Minibinder mutations against an Actinoplanes anti-sigma factor antagonist

Target, the Actinoplanes anti-sigma factor antagonist (possibly one domain of it): MLPAHGSSGDWSEDFAVTVPFAVTKDVGNDGVARLRVTGGVDNNVSETLTALLINAIEHDDVQELVVDLTDAQFLSAAGLRCLLDARSTALRRGRGFRLQNPTVIVTQVLQVTGFAELLDPANPTT

Starting minibinder, 81 residues: SNEKEFRKNLIKAVEELIKKKDVSKESIIDVVKRMREEGLAYPPDLKFVSADYEKKNGQIIFTFNFERKDGRKQYIIILMQ

Structure prediction before any mutation:
């Protein structure tokens, strides 16, 4: 019944129950920033993920953001919004965006929810 | 892969610091040094630069900064809640 992350009044248990989320960011010499997501993307991590994605897009040397989903356990609705917002921001800044290694389940969700465009590389209009 | 196992070991190590209530800038730096000494899948071309953490909104966010031999930068960000 209750969410795994507890209620507003149960913060002391939050430190005893860990749901790890991690991002590895590699900024290559080829103008590509690669962010590899590990774990699940839910409401609790979505703000942090969005900030990481936007920071990567706004780096002066970056021409394309690649989000690697190899180790992503799931993407919630909040996770999907993070990716859509990052894609939109990248295109507004004249930068490319693409996903890498989505799971079969993530691919299917994107197709049935009408966001299959995330599966295709996005390039800025010239 | 070696880098996937490194991330897993780093996450596990910071989880243990949280359980022991031993999170500090010094302790998270010591985690990386110990992993390097013990060879816990530490990538040989990865130089440790710095680490920090921030507590907010019931979360702890760890940031580990590394640099590769060719000058490329790698950041590992871990969020615990």
């Amino acid at each position: 019944m209750l969410p795994a992350h507890g209620s507003s009044g149960d913060w002391s248990e939050d430190f005893a129950v860990t749901v790890p989320f991690a991002v590895t960011k590699d900024v290559g010499n080829d103008g590509v920033a690669r962010l590899r997501v590990t774990g699940g993307v839910d409401n609790n991590v979505s703000e942090t993920l969005t900030a990481l994605l936007i920071n990567a897009i706004e780096h002066d040397d970056v021409q394309e953001l690649v989000v690697d989903l190899t180790d992503a356990q799931f993407l919630s609705a909040a996770g999907l919004r993070c990716l859509l917002d990052a894609r939109s921001t990248a295109l507004r800044r004249g930068r490319g965006f693409r996903l890498q290694n989505p799971t079969v389940i993530v691919t299917q969700v994107l197709q049935v929810t009408g966001f299959a465009e995330l599966l295709d590389p996005a390039n800025p209009t010239t | 892969s070696n880098e996937k196992e490194f991330r897993k070991n780093l996450i596990k190590a910071v989880e243990e610091l949280i359980k022991k209530k031993d999170v500090s800038k010094e302790s998270i730096i010591d985690v990386v040094k110990r992993m390097r000494e013990e060879g816990l899948a530490y990538p040989p071309d990865l130089k440790f630069v710095s680490a920090d953490y921030e507590k907010k909104n019931g979360q702890i966010i760890f940031t580990f900064n590394f640099e590769r031999k060719d000058g490329r930068k790698q950041y590992i960000i871990i969020l615990m809640q």

The site centers on the target segment from F21 to V27, which pairs through backbone hydrogen bonds with K73, Y75, I77 and L79 in the binder's third strand. Side chains from that strand reach the target's V45, T48 and L52, while the binder's first helix lies near the target's P20 and D71. Nothing here is measured: every structure and every outcome is a computed prediction.

Each variant is compared with the parent sequence, meaning the best design up to that point. Mutations always refer to the binder.

The first variant combines Q59F and I78V. Q59, in the second strand, hydrogen-bonds to the backbone of target N44, and I78, in the third, grazes target F21 and A22. The modeled complex suggests that the pair greatly loosens binding, and it is discarded. The binder cannot be placed reliably, so there are no new contacts to read and neither mutation can be singled out.

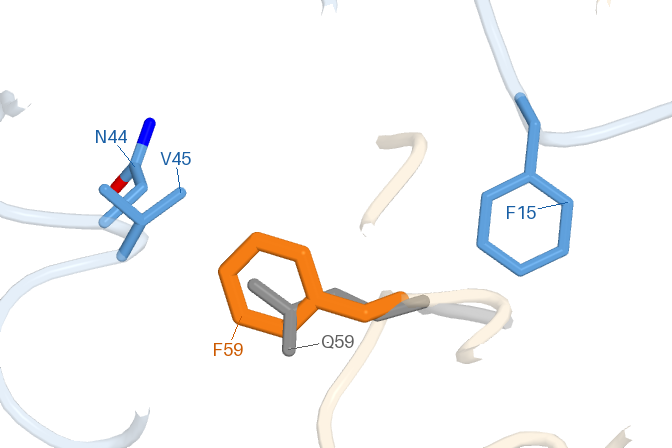
Q59F near target F15, N44 and V45, with the old side chain gray, the new one orange and target residues blue. These views use one predicted model apiece and draw its polar contacts as dashes; the text follows the consensus of the predictions, so the two can differ.

L79R replaces a third-strand leucine that rests against target F21, V45 and T48. Judged against the parent sequence, it confers greatly diminished predicted binding and is dropped. The arginine keeps the backbone bond to F21 and gains a salt bridge with target D42, but loses T48, and binder Q81 leaves target N44. A salt bridge is probably poor compensation for putting a charge on a largely nonpolar patch.

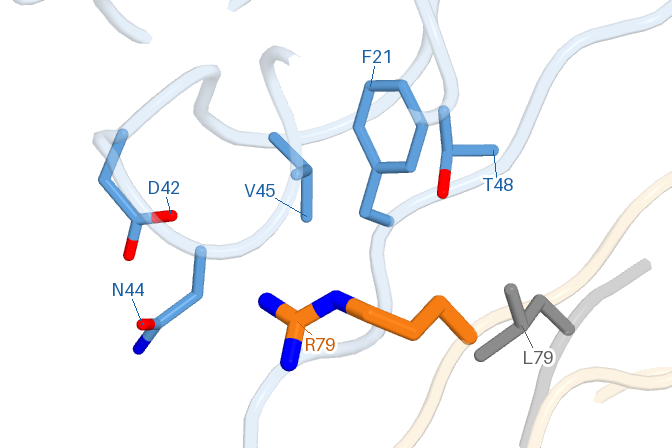
L79R with target F21, D42, N44, V45 and T48.

I77Y changes a residue on the same face of the strand, where isoleucine touches target L52 and bonds to the backbone of target V23. The predicted effect on binding is favorable, and this variant becomes the parent sequence. Tyrosine retains both interactions and also lies against the target's V23 and K25, likely because its broad ring covers surface that isoleucine cannot reach. Elsewhere, binder K21 meets target W11, and binder Q81 engages target T18.

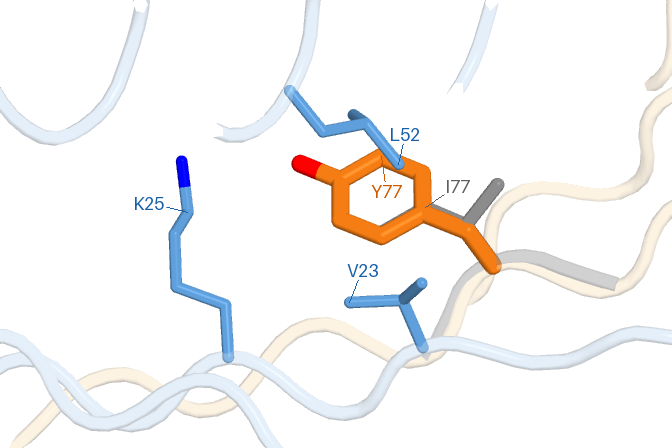
I77Y with target V23, K25 and L52.

E15Q removes the charge from a first-helix residue that contacts target P20. The model suggests essentially unchanged binding, so the parent sequence stays. Glutamine only brushes target T18 and P20, and binder K21 and Q81 no longer rest on target W11 and T18. These peripheral contacts appear to contribute little.

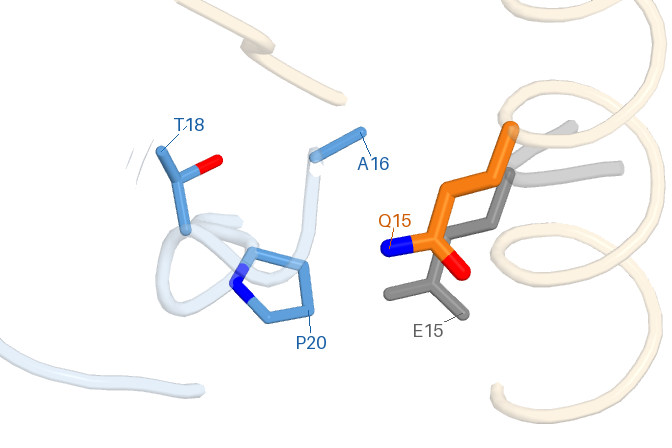
E15Q with target A16, T18 and P20.

K21I and I78T come together, altering a loop lysine that touches target W11 and the isoleucine that skims target F21 and A22. Relative to the parent sequence, predicted binding is much diminished, and neither is kept. Binder I21 finds no lasting partner, and the binder shifts: T78 takes up the backbone bond to target F21 and the contacts with F21 and V45, previously the role of L79. The salt bridges from binder K4 to target D71 and from binder R68 to target D26 break. The strand seems to slip out of register, though either mutation could be responsible.

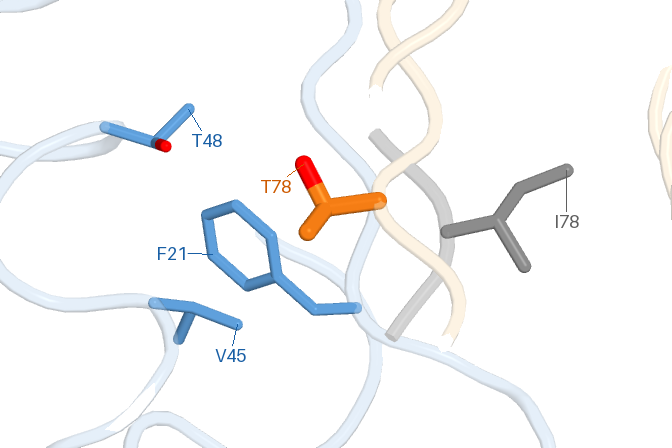
I78T with target F21, V45 and T48, the old binder overlaid on the new pose.

E15Q returns alongside Q81N. E15 touches target P20, while the terminal Q81 hydrogen-bonds to the target at V17 and T18 and lies against T18 and N44. The computed call is neutral, and the pair is set aside. Both new side chains make only glancing contact, binder K21 leaves target W11, and binder D70 gains a hydrogen bond to target N29. The tail's interactions look dispensable, as is common at a flexible chain end.

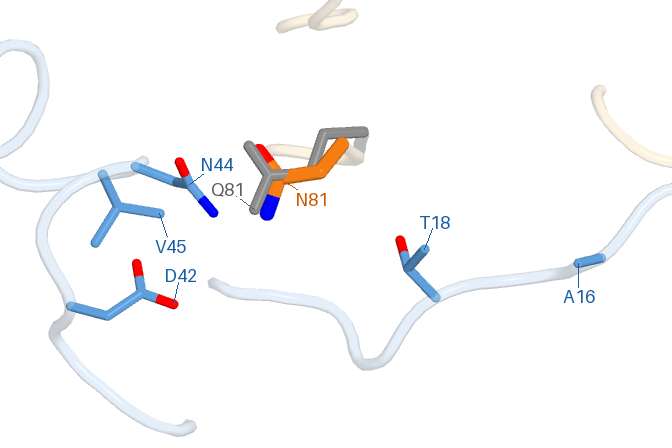
Q81N with target A16, T18, D42, N44 and V45.

The next variant pairs I61S with Y77M. I61, in the second strand, just reaches target T48, and Y77 covers target V23, K25 and L52. The modeled complex suggests much looser binding, and the parent sequence stands. Serine makes no stable contact. Methionine keeps the backbone bond to V23 but turns toward target F21 and T48, leaving the surface the ring covered. Lost nonpolar coverage is a plausible cause, with the share of each mutation unknown.

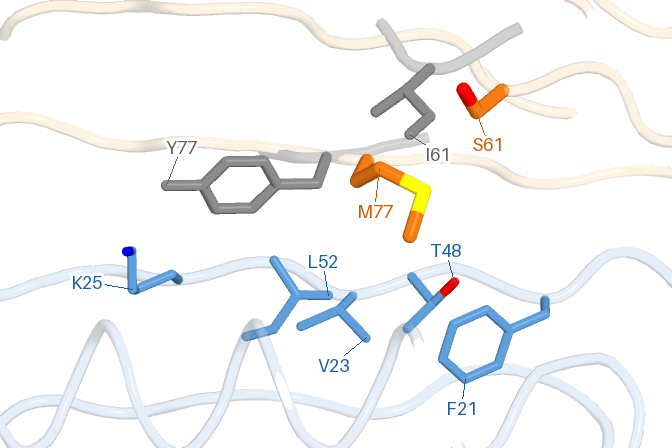
Y77M and I61S with target F21, V23, K25, T48 and L52.

K4R and Q74R introduce arginine in the first helix and third strand. K4 forms a salt bridge with target D71, and Q74 touches target T24 and hydrogen-bonds to D26. Judged against the parent sequence, they confer improved predicted binding, and both are carried forward. R4 keeps the D71 bridge despite approaching the like-charged target R36, and R74 forms a salt bridge with D26. Binder R7 also gains a hydrogen bond to target T38, while binder K21 and Q81 release target W11 and T18. Better charge pairing may explain the gain, but the two mutations are not separated here.

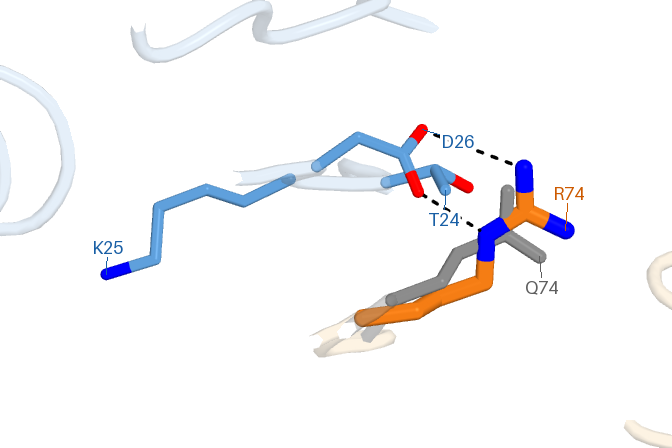
Q74R with target T24, K25 and D26.

R74Q with L79A reverts the arginine paired with target D26 and truncates the leucine on target F21, V45 and T48. The predicted effect is strongly unfavorable, and the variant is rejected. Glutamine returns to hydrogen-bonding with D26, and alanine retains only the backbone bond to F21. Binder R7 and Y77 also lose some contact with target T38 and V23, respectively. Uncovering the nonpolar patch likely matters, in line with L79R, although the reversion may contribute.

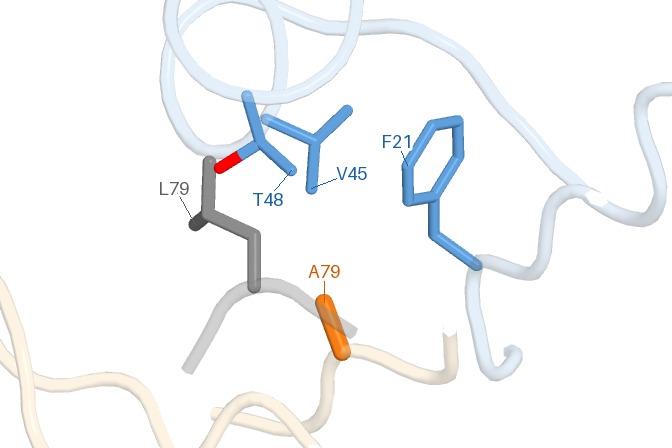
L79A with target F21, V45 and T48.

R7N is combined with I76D. R7 hydrogen-bonds to target T38 and forms a salt bridge with D71, whereas I76 lightly contacts target V23 and T24. The model suggests that binding is about the same as for the parent sequence, which is retained. Both new residues hydrogen-bond to target T24, and binder I11 reaches target A22. However, binder R74 loses its bridge to target D26, and binder Y77 leaves target K25. Gains and losses may roughly cancel.

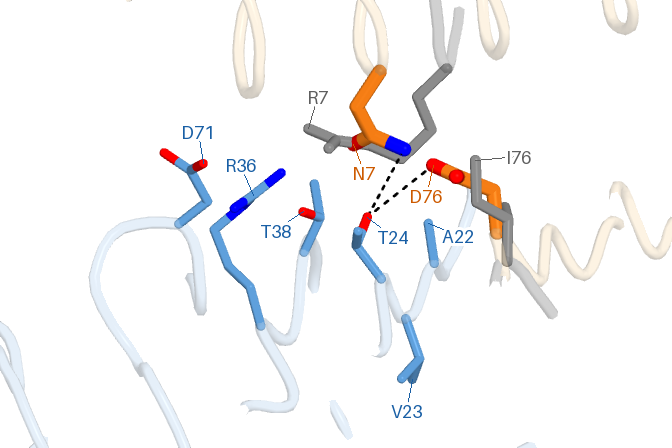
R7N and I76D with target A22, V23, T24, R36, T38 and D71.

Y75K replaces a tyrosine that lies along target K25 and bonds to its backbone. It confers no real change in predicted binding and is not adopted. Lysine preserves both interactions, even beside another positive charge. Position 75 probably contributes mainly through its backbone, with the lysine's hydrocarbon stem standing in for the ring.

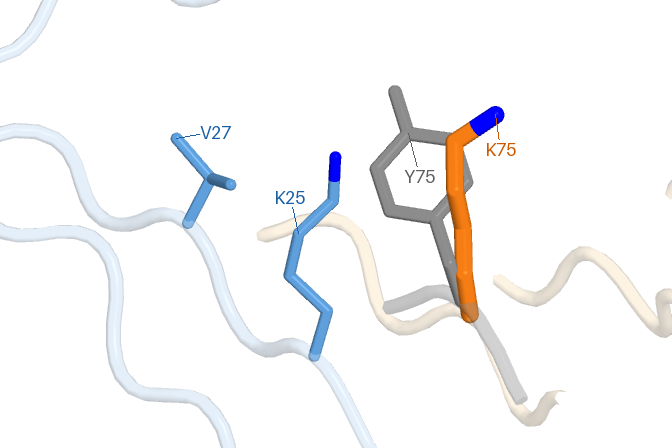
Y75K with target K25 and V27.

R7Y puts an aromatic ring in place of the arginine that engages target T38 and D71. The computed call is strongly unfavorable, so the parent sequence is unchanged. Tyrosine loses both partners and leans on target T24 instead. Since the variant containing R7N tolerates losing the same partners, a poor fit of the bulky, rigid ring is the likelier explanation.

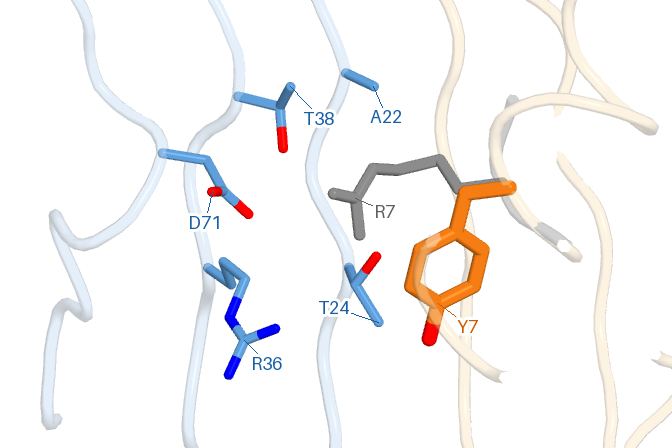
R7Y with target A22, T24, R36, T38 and D71.

E3D accompanies R74Q. E3 has no persistent target partner, while R74 touches target T24 and pairs with D26. The modeled complex suggests looser binding, and the variant is dropped. D3 likewise stays clear of the target, Q74 trades the salt bridge for a hydrogen bond, and binder R7 loses some contact with target T38. The weaker pairing with D26 is a possible cause, but aspartate also suits a helix less well than glutamate.

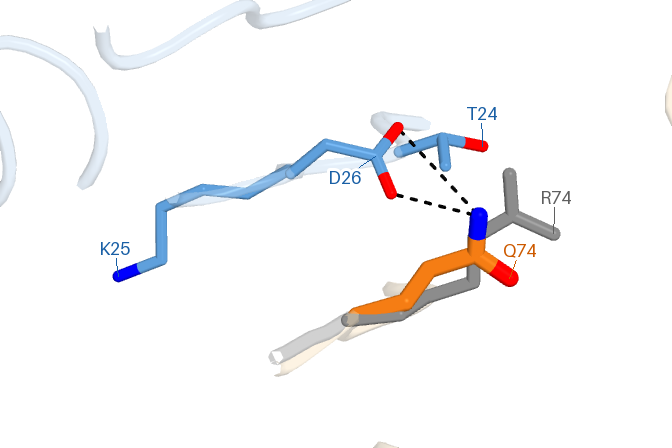
R74Q with target T24, K25 and D26.

R7K and E15D are conservative mutations in the first helix, where R7 engages target T38 and D71 and E15 now only skims target P20. Against the parent sequence, predicted binding is about level, and neither is kept. Lysine hydrogen-bonds to target T24 and T38 without bridging to D71, and aspartate falls out of contact. Position 7 apparently does not need that salt bridge.

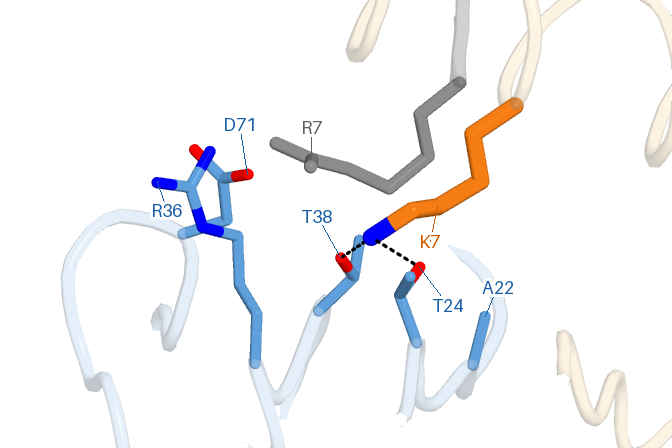
R7K with target A22, T24, R36, T38 and D71.

R7L and I61L substitute leucine for the arginine at target T38 and D71 and for the isoleucine at the edge of target T48. The predicted effect is favorable, and the variant becomes the parent sequence. L7 nestles among target W11, A22 and T38, and L61 makes fuller contact with T48. Binder R4 and K8 also settle against target W11, with K8 reaching target D14, while binder Q81 leaves target N44. A compact nonpolar residue at 7 may let the target's W11 region close against the helix, though I61L could share the credit.

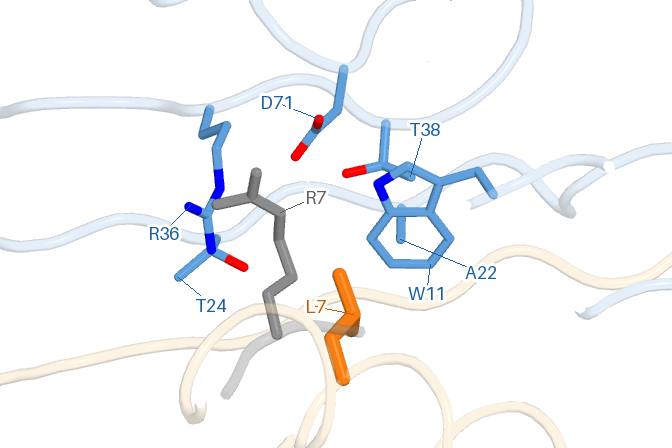
R7L with target W11, A22, T24, R36, T38 and D71.

Q59Y and R72T alter the glutamine bonded to the backbone of target N44 and an arginine lying over target G28 and N29. The model suggests little change in binding, so the parent sequence stays. Tyrosine gives up the hydrogen bond and grazes target T48, while threonine rests on target D26 and G28. Neither original side chain seems essential. Tolerance of a ring at 59 also casts some suspicion on I78V in the first variant, although the background differs.

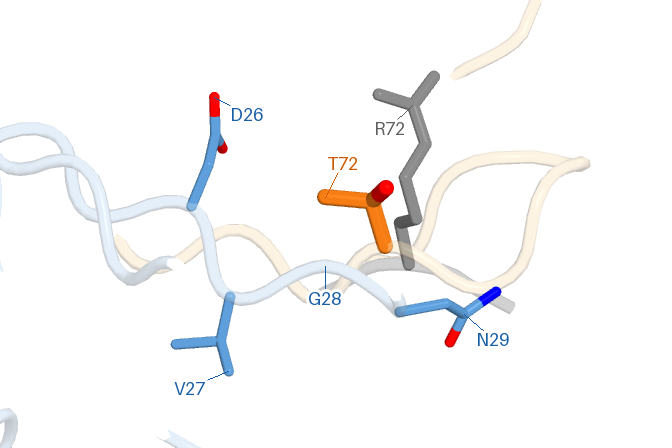
R72T with target D26, V27, G28 and N29.

R74Q is next paired with Y77F, changing the partner of target D26 and the ring over target V23, K25 and L52. Together they confer no clear change in predicted binding and are not carried forward. Q74 hydrogen-bonds to D26, and phenylalanine keeps V23 and L52 but loses K25. Binder K12 also leaves target F15. The ring at 77 probably matters more than its hydroxyl, and the salt bridge at 74 is evidently not needed in every background.

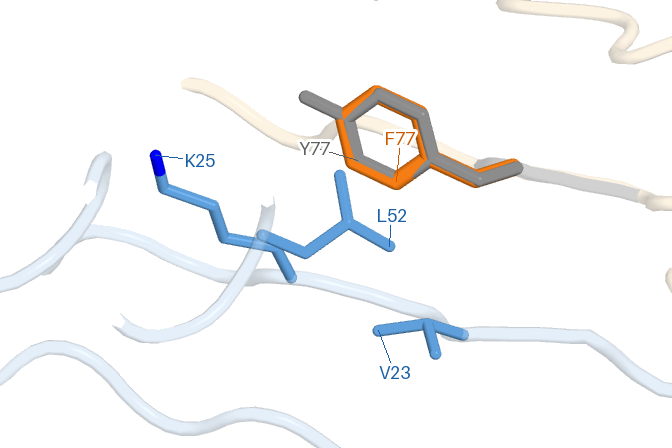
Y77F with target V23, K25 and L52.

I76K and L79I change the isoleucine that brushes target V23 and T24 and the leucine on target F21, V45 and T48. The computed call is strongly unfavorable, and both are discarded. No dependable bound arrangement emerges, so contacts cannot explain the result. Isoleucine's branching close to the backbone may fit the patch poorly, but the lysine could also be responsible.

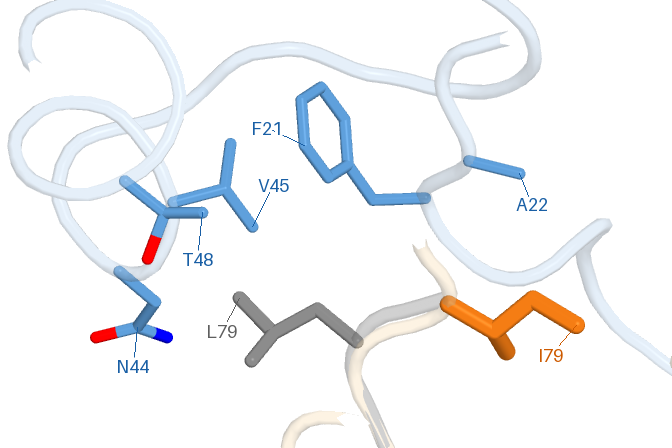
L79I with target F21, A22, N44, V45 and T48, the variant overlaid on the earlier design's pose.

R4T shortens an arginine that touches target W11 and forms a salt bridge with D71. The modeled complex suggests binding much like that of the parent sequence, which is retained. Threonine keeps W11 but loses the bridge, and binder L7 and K8 slip off target T38 and F15, respectively. The pairing with D71 appears to add little here.

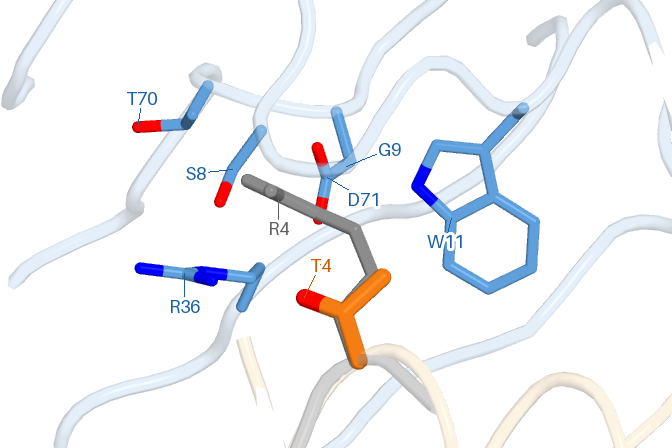
R4T with target S8, G9, W11, R36, T70 and D71.

The best design overall carries K4R, R7L, I61L, Q74R and I77Y. It is predicted to bind far better than the starting minibinder, with a confidently modeled interface.

Final sequence: SNEREFLKNLIKAVEELIKKKDVSKESIIDVVKRMREEGLAYPPDLKFVSADYEKKNGQILFTFNFERKDGRKRYIYILMQ

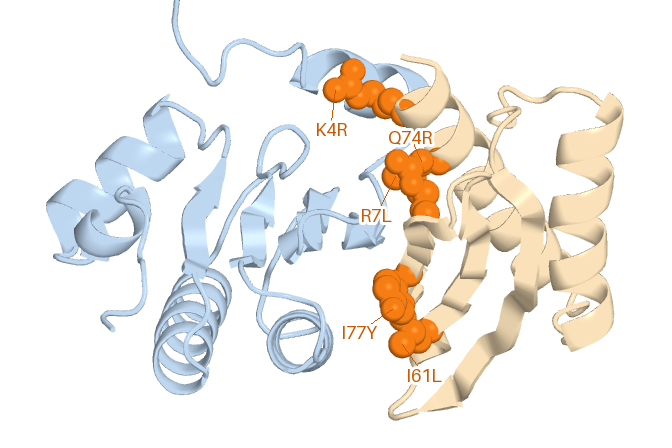
The final complex, with the target pale blue, the binder pale orange and side chains that differ from the start as orange spheres.

The predictions favor a binder strand held in register with the target's F21 to V27 through the backbones of positions 73, 75, 77 and 79. Along that strand, they favor leucine at 79 for the target's F21, V45 and T48, and an aromatic ring at 77 for its V23 and L52. Arginine at 74 suits target D26, although its advantage depends on context. Leucine at 7, facing target W11, A22 and T38, and leucine at 61, facing target T48, are favored as a pair. Binder K8, I11 and K12 extend the helix contact over the target's D14, F15 and P20.

Binder positions 4, 15, 59, 72, 75 and 81 tolerate at least some substitution. The predictions argue most directly against arginine at 79 and tyrosine at 7. Other replacements of L79, mutations of I78, and I61S with Y77M also fare badly, though only as double mutants. Overall, the models favor well-fitted nonpolar contact around the paired strand, and suggest that a new salt bridge does not make up for disturbing it.